Designing a minibinder against a Leptospira SpoIIAA-like protein

The site on this SpoIIAA-like protein from Leptospira posed a problem of mixed chemistry. An exposed leucine and methionine lay beside loops rich in hydroxyl and backbone groups, with charged side chains nearby. A binder had to cover the greasy surface while replacing the hydrogen bonds that polar groups lose when water is pushed aside.

Target sequence: MIIFQCPTAVTEYQEDKKIVVLTQTGKNTGASLRDSLDKGVEALIQNKAVKWLSDNRNMGTHTAEDVEWVNNDWTPRAIKAGWKKWALVQPQSALSAMSEKNLVDFFATNGIEVKIFETPEEGFKWLESV

Starting minibinder, 93 residues: NKYLDKAEKAAEKSLDNGDTPEELVDKHVEVFGKVLKKMYEEGAENKEDIIIEIYHIGEEGLKEYKDSISDEEFDKYDNQLEEGFDKLIRKYQ

Structure prediction before any mutation:
């Protein structure tokens, strides 16, 4: 079920799998980034879910301000909400993938189990097996 | 950091020259290419973090045009900047 949508992001909750799914396209920044991510945390809480898939294949690189907000404001709230497992479908852009690697390292340090995939299908397969 | 200083100075010079947004992007990508080559030749530490920060310097330069271009035009130039960076990065992967 789609729980947030704008031109750069779709946040879904897949009830049968208990997985929050964020799909980002282009430059998801500012208010749209914050809303797409906050709706995901809301779904984690409401459904007592712990699994998140990000399909970032067509994502542009986040701004420095957005990365700071994700690390300092959003992440503590997501962890408190019960987030534990992240399947990242890697951006095609080399620059975006490089920036996402820093977030992967940050989340792993905070106790999130993170795995990187080339396709959403592989990411779902992993999340369904754990 | 000498790599970041070079990129910052080049972006500032482009803005001071009254360059168009496209000229700023082209010059920033060119400077990035020179800095990237030097980082690999010198074995610089934290190259990925430096690369990301040089990209953000270019993006901040583009923000100086926000009052004179549309959001769609800004996104176009930002995409050109990222594509230029991606092309150069791929040479070293």

All structures and outcomes described here were predicted by a model, and none was measured experimentally.

The binder met the target with its third and fourth helices. Each round mutated the best design so far, called the reference, and was judged against it. Mutations always refer to binder residues.

Round 1 made I52M and H56R in helix 3. In a word, the predicted result was worse, and neither was kept. Methionine retained isoleucine's contacts with target M98 and S99 and also reached L95. Arginine stayed against target T63 and A64 and added a hydrogen bond to the H62 backbone. Elsewhere, binder E82 gained a salt bridge to target K27, but hydrogen bonds to target N102 and S93 disappeared. The longer side chains may have shifted the wider fit.

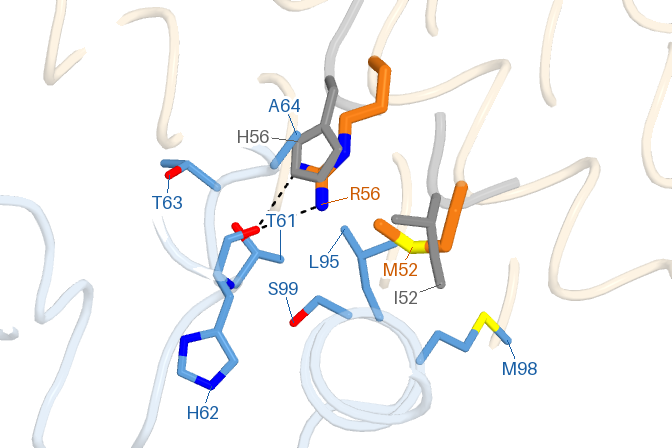
H56R and I52M near target H62, T63, A64, L95 and M98, with old side chains gray, new ones orange and target residues blue. In every panel, a dashed line is a polar contact in that particular model; the text goes by what most predictions agree on, which may be fewer bonds.

Round 2 combined E60N in helix 3 with I89W in helix 4. The thing to know about this pair is that it greatly weakened the predicted interaction, leaving no reliable binding geometry. E60 had sat near target E65, so removing its charge looked harmless. I89 had rested on target L95 and M98, where tryptophan was perhaps too bulky, although the effects could not be separated.

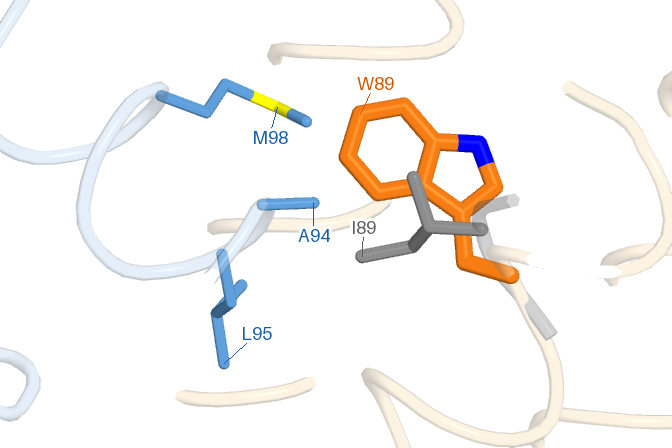
I89W beside target A94, L95 and M98.

Round 3 introduced D78Y and D86I in helix 4. Our calculations indicated that they strongly disfavored complex formation, and the binder could not be placed with confidence. D78 had formed a salt bridge with target K27, while D86 had hydrogen bonded to target S93 and the backbone of A94 and L95. Tyrosine lacks the charge and isoleucine has no polar side-chain atoms, so either loss could have contributed.

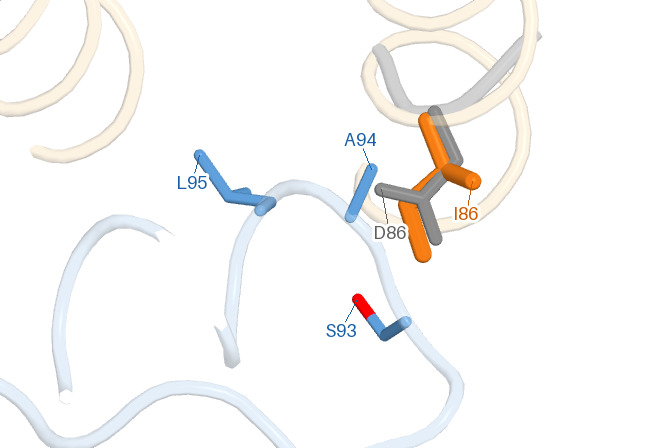
D86I, overlaid on the reference pose, with target S93, A94 and L95.

Round 4 tried I52K and Y55Q in helix 3. If these mutations were made, binding would probably be severely compromised. No dependable complex emerged. Lysine put a charge where isoleucine had covered target M98, and glutamine removed a ring that had lain on target T61 and L95 while its hydroxyl bonded to K27. Both plausibly spoiled the nonpolar contact.

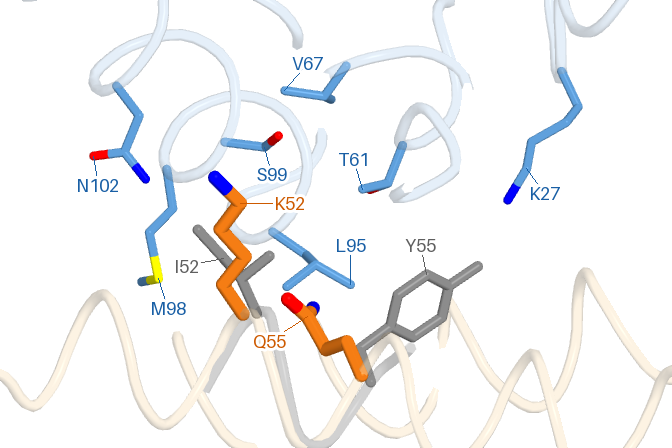
Y55Q and I52K, overlaid on the reference pose, with target K27, T61, L95, M98 and S99.

Round 5 paired E48W with I52L in helix 3. Summed up briefly, the prediction was far worse, with no convincing docking arrangement. E48 had both touched target M98 and formed a salt bridge with K101, which tryptophan could not reproduce. Leucine was a milder change against target M98 and S99, making position 48 the likelier, though unproven, cause.

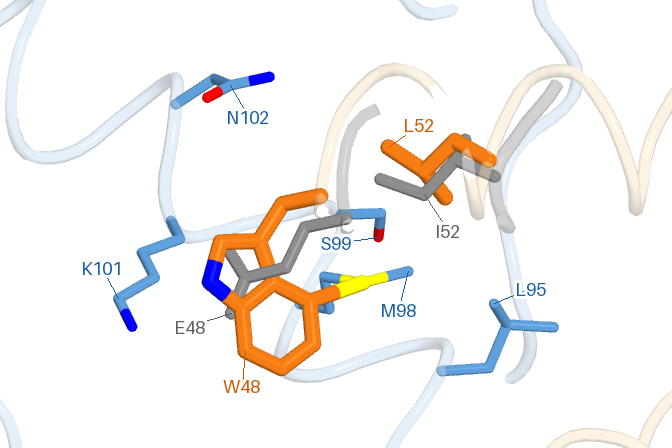
I52L and E48W near target L95, M98, S99 and K101.

Round 6 shortened side chains in helix 3 through I52V and E59D. The point to remember is that they strengthened the modelled interaction, and this design became the reference. Valine still touched target M98 and S99, and aspartate preserved the salt bridge to K27. Binder H56 gained a hydrogen bond to the target H62 backbone, binder D78 settled against K27, and binder E60 no longer sat close to target E65. Binder E82 lost its bond to target S93, and binder D86 its packing against A94. Smaller side chains may have let the helix seat better, but the credit belonged to the pair.

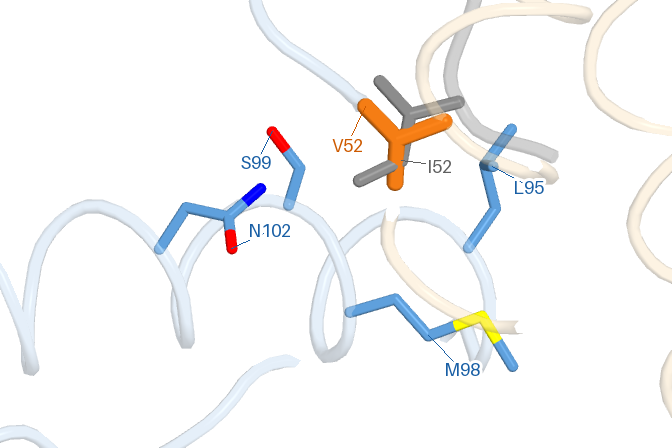
I52V among target L95, M98, S99 and N102.

Round 7 made H56D and K63Y in helix 3. By our calculations, they heavily disfavored association, and the binder's position became uncertain. Histidine had fitted against target H62, T63 and A64, and lysine had paired with target E65. Adding a negative charge and removing a positive one near that glutamate may have made the surfaces repel.

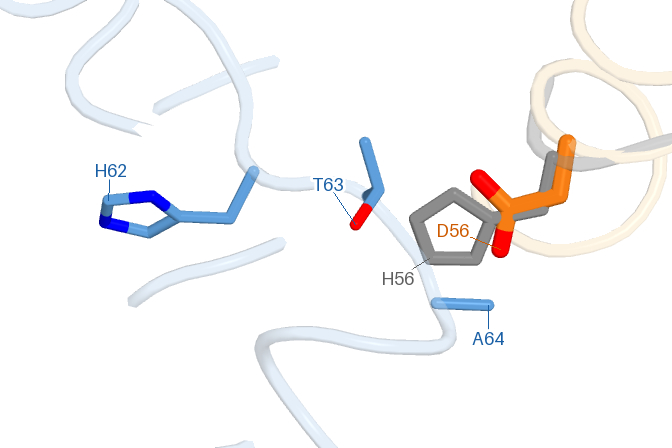
H56D beside target H62, T63 and A64.

Round 8 brought E82G and D86T into helix 4. With these mutations, binding would be expected to suffer badly. Glycine gave up glutamate's hydrogen bonds to target T61 and S96 and only grazed L95. Threonine kept a bond to target S93 but lost those to the A94 and L95 backbone. Binder Y55 and H56 lost hydrogen bonds too, suggesting that this polar network helped position both helices.

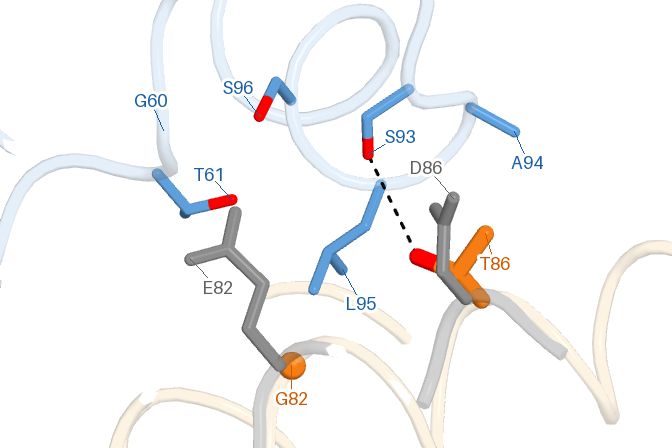
E82G and D86T with target T61, S93, A94, L95 and S96.

Round 9 combined D49N and H56M in helix 3. The computed verdict, in short, was much worse. Position 49 only brushed target N102 before and after. Methionine still lay against target T63 and A64 but could not supply histidine's hydrogen bond to the H62 backbone. Binder D59 also traded its salt bridge with target K27 for contact with T63. The polar losses offered a plausible explanation.

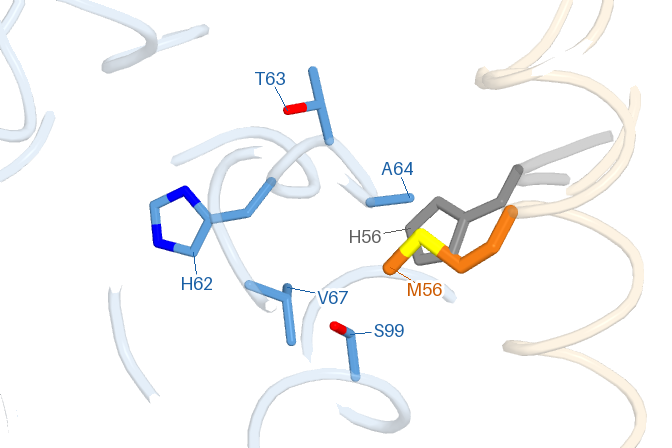
H56M near target H62, T63 and A64.

Round 10 tested Y55M and I89P. What mattered was that they sharply weakened the predicted interaction, and no trustworthy arrangement was found. Methionine lacked tyrosine's ring and its hydroxyl for target K27. Proline replaced a side chain covering target L95 and M98 and, having no backbone amide hydrogen, may also have distorted helix 4.

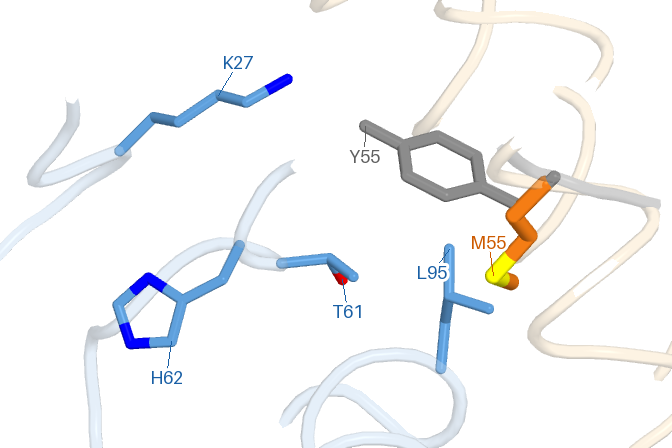
Y55M, overlaid on the reference pose, with target K27, T61, H62 and L95.

Round 11 introduced E60M and D86L. The calculations indicated that they disfavored complex formation. Methionine made fuller contact with target A64, and leucine leaned on target L95. However, aspartate's hydrogen bonds to S93 and the neighboring backbone vanished, and binder E82 lost contacts with target G60, L95 and S96. The added nonpolar contact apparently did not repay those losses.

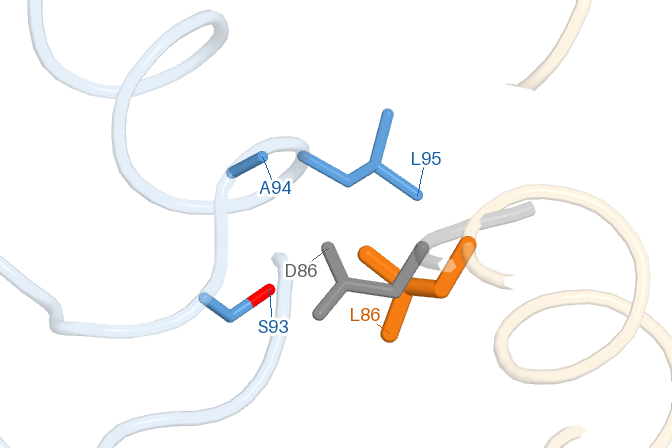
D86L beside target S93, A94 and L95.

Round 12 paired L24Y in helix 2 with D86N. If both were made, binding would probably be improved, and the pair was carried into the new reference. Asparagine kept the hydrogen bonds to target S93 and the A94 and L95 backbone, though it no longer packed against S93. Position 24 had no consistent target contact in either form. The contacts did not explain the gain. A neutral amide may have been cheaper to bury, or tyrosine may have helped the binder's fold.

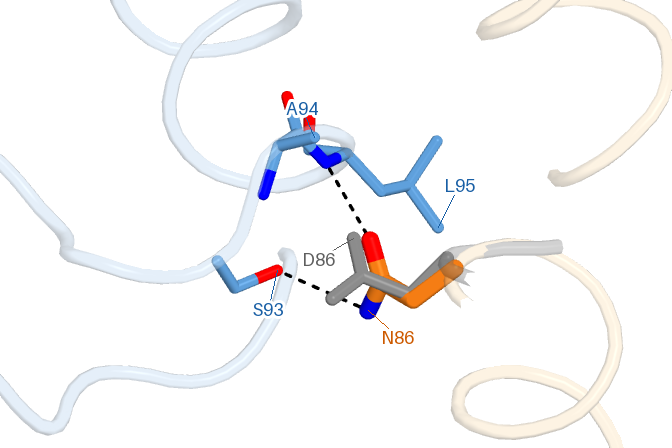
D86N beside target S93, A94 and L95.

Round 13 made V52L and K63E. If I had to choose one word for the prediction, it would be neutral, so the reference stood. Leucine added target L95 to the contacts with M98 and S99, while the charge reversal removed the salt bridge to target E65. Either both changes mattered little, or a gain offset a loss. Leucine's acceptability here also pointed further toward E48W as the trouble in round 5.

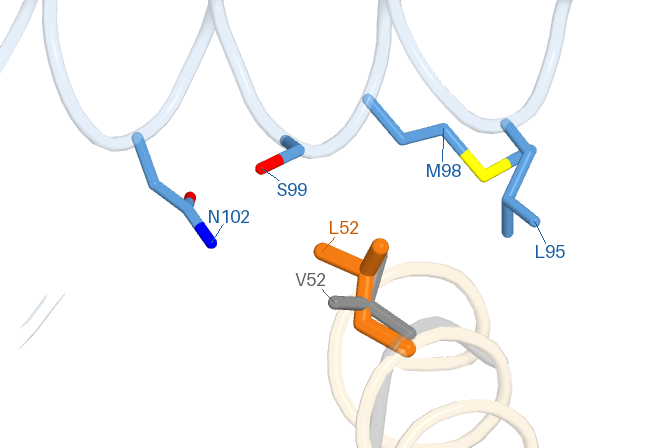
V52L among target L95, M98, S99 and N102.

Round 14 introduced E48R and I89R. The thing to know is that they greatly weakened the computed interaction, leaving the binder without a well-defined placement. One arginine replaced the acidic partner of target K101 with a like charge. The other put a charge where isoleucine had covered target L95 and M98. Either mismatch could have been responsible.

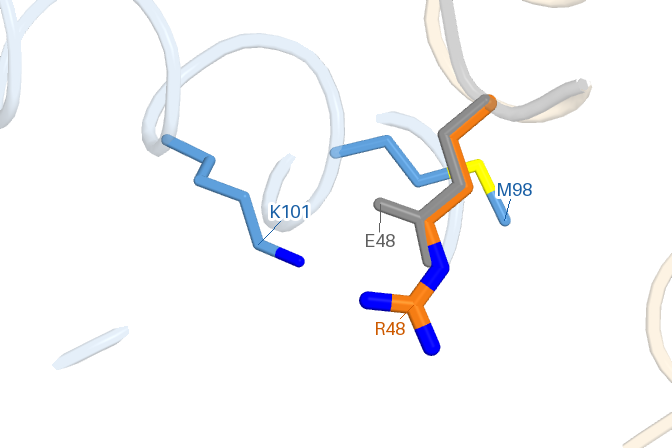
E48R, overlaid on the reference pose, with target M98 and K101.

Round 15 tried E48K and N86R. Our calculations weighed heavily against complex formation and yielded no reliable structure for it. Lysine again reversed the charge facing target K101. Arginine, a long hydrogen bond donor, seemed a poor substitute for asparagine, whose oxygen could accept bonds from the backbone of target A94 and L95.

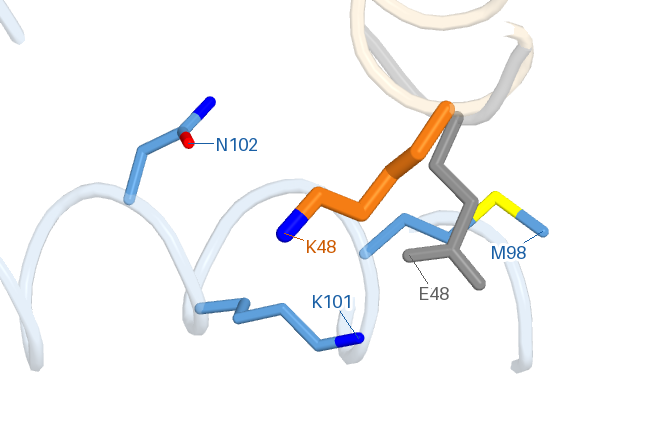
E48K, overlaid on the reference pose, with target M98, K101 and N102.

Round 16 combined H56M with I89Y. Were these made, binding would be expected to fall steeply. Methionine retained only target A64, losing T63 and the hydrogen bond to H62. Tyrosine touched target A94 and M98 instead of L95 and M98. H56M had now appeared twice in much poorer designs, which suggested a role for histidine without isolating it.

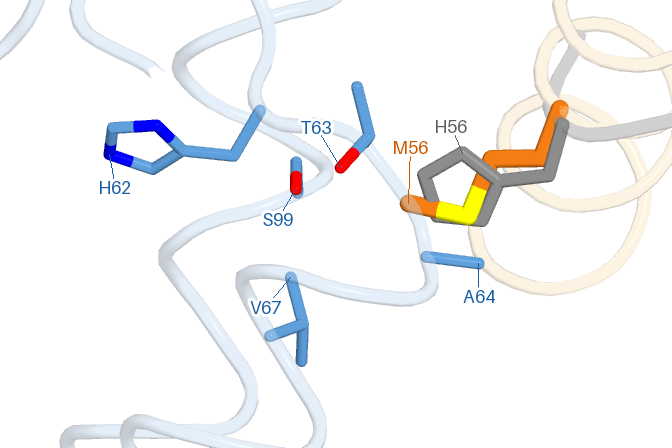
H56M with target H62, T63, A64, V67 and S99.

Round 17 made E48L and E82R. Put briefly, the predicted outcome was far worse, and the model did not settle on a credible complex. Leucine could not pair with target K101. Arginine brought greater length and opposite charge to the place where glutamate had nestled among target G60, T61, L95 and S96, probably disrupting its hydrogen bonds.

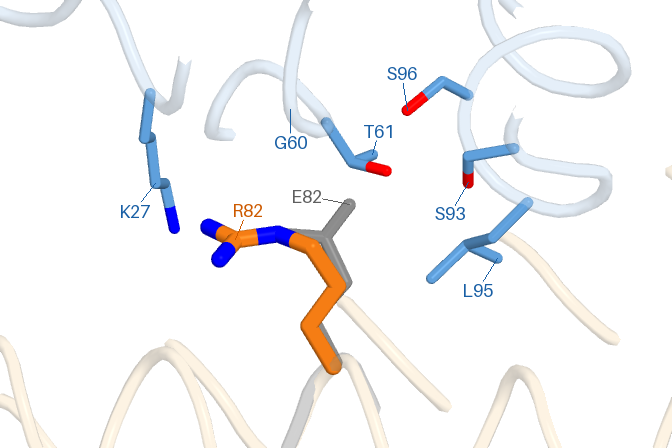
E82R, overlaid on the reference pose, with target G60, T61, L95 and S96.

Round 18 tested Y55F and D59P. The main point is that they weakened the predicted interaction. Phenylalanine preserved the ring's contacts with target T61 and L95 but lost the hydrogen bond to K27, and proline removed a salt bridge to that same lysine. Binder H56 also lost its bond to target H62, perhaps because proline disturbed helix 3.

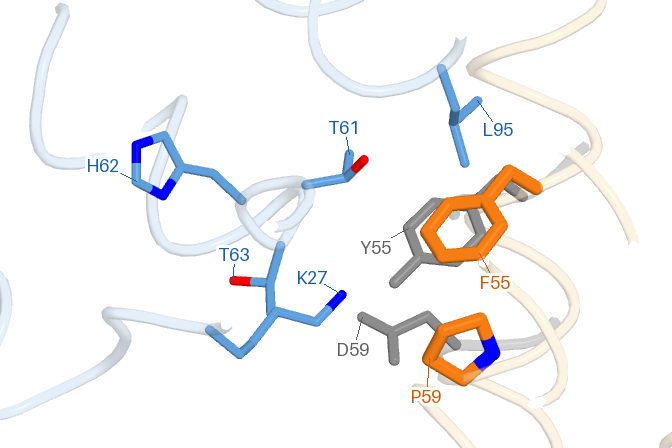
Y55F and D59P near target K27, T61, H62 and L95.

The best design overall came from round 12. It carried L24Y, I52V, E59D and D86N, was predicted to be far better than the start, and had a confidently modelled interface.

Final sequence: NKYLDKAEKAAEKSLDNGDTPEEYVDKHVEVFGKVLKKMYEEGAENKEDIIVEIYHIGDEGLKEYKDSISDEEFDKYDNQLEEGFNKLIRKYQ

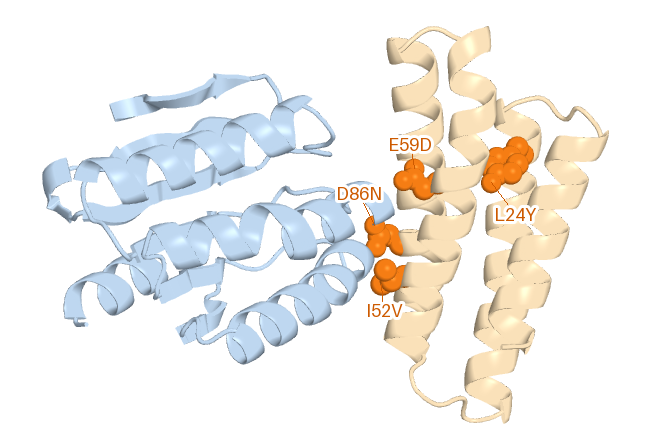
The whole final complex, with the target pale blue, the binder pale orange and side chains that differ from the start as orange spheres.

Because mutations came in pairs, the lessons for single positions remained inferences. Over target L95 and M98, the predictions favored a nonpolar surface made of binder I51, a modest aliphatic residue at 52, the ring of Y55 and isoleucine at 89. Valine at 52 belonged to the best design, and leucine appeared tolerable. Designs with lysine at 52, or with an aromatic residue, arginine or proline at 89, fared much worse.

Around that patch, the predictions favored closely matched polar partners: glutamate at 48 for target K101, histidine at 56 for the target H62 backbone, and acids at 59 and 78 with the Y55 hydroxyl for target K27. They also favored glutamate at 82 for target T61 and S96, and a short acceptor at 86, asparagine or aspartate, for target S93 and the adjoining backbone. The salt bridge from binder K63 looked more dispensable. The changes to avoid were prolines in the binding helices, loss of the acids at 48 and 82, and greasy side chains in place of those that hydrogen bonded to the target's backbone.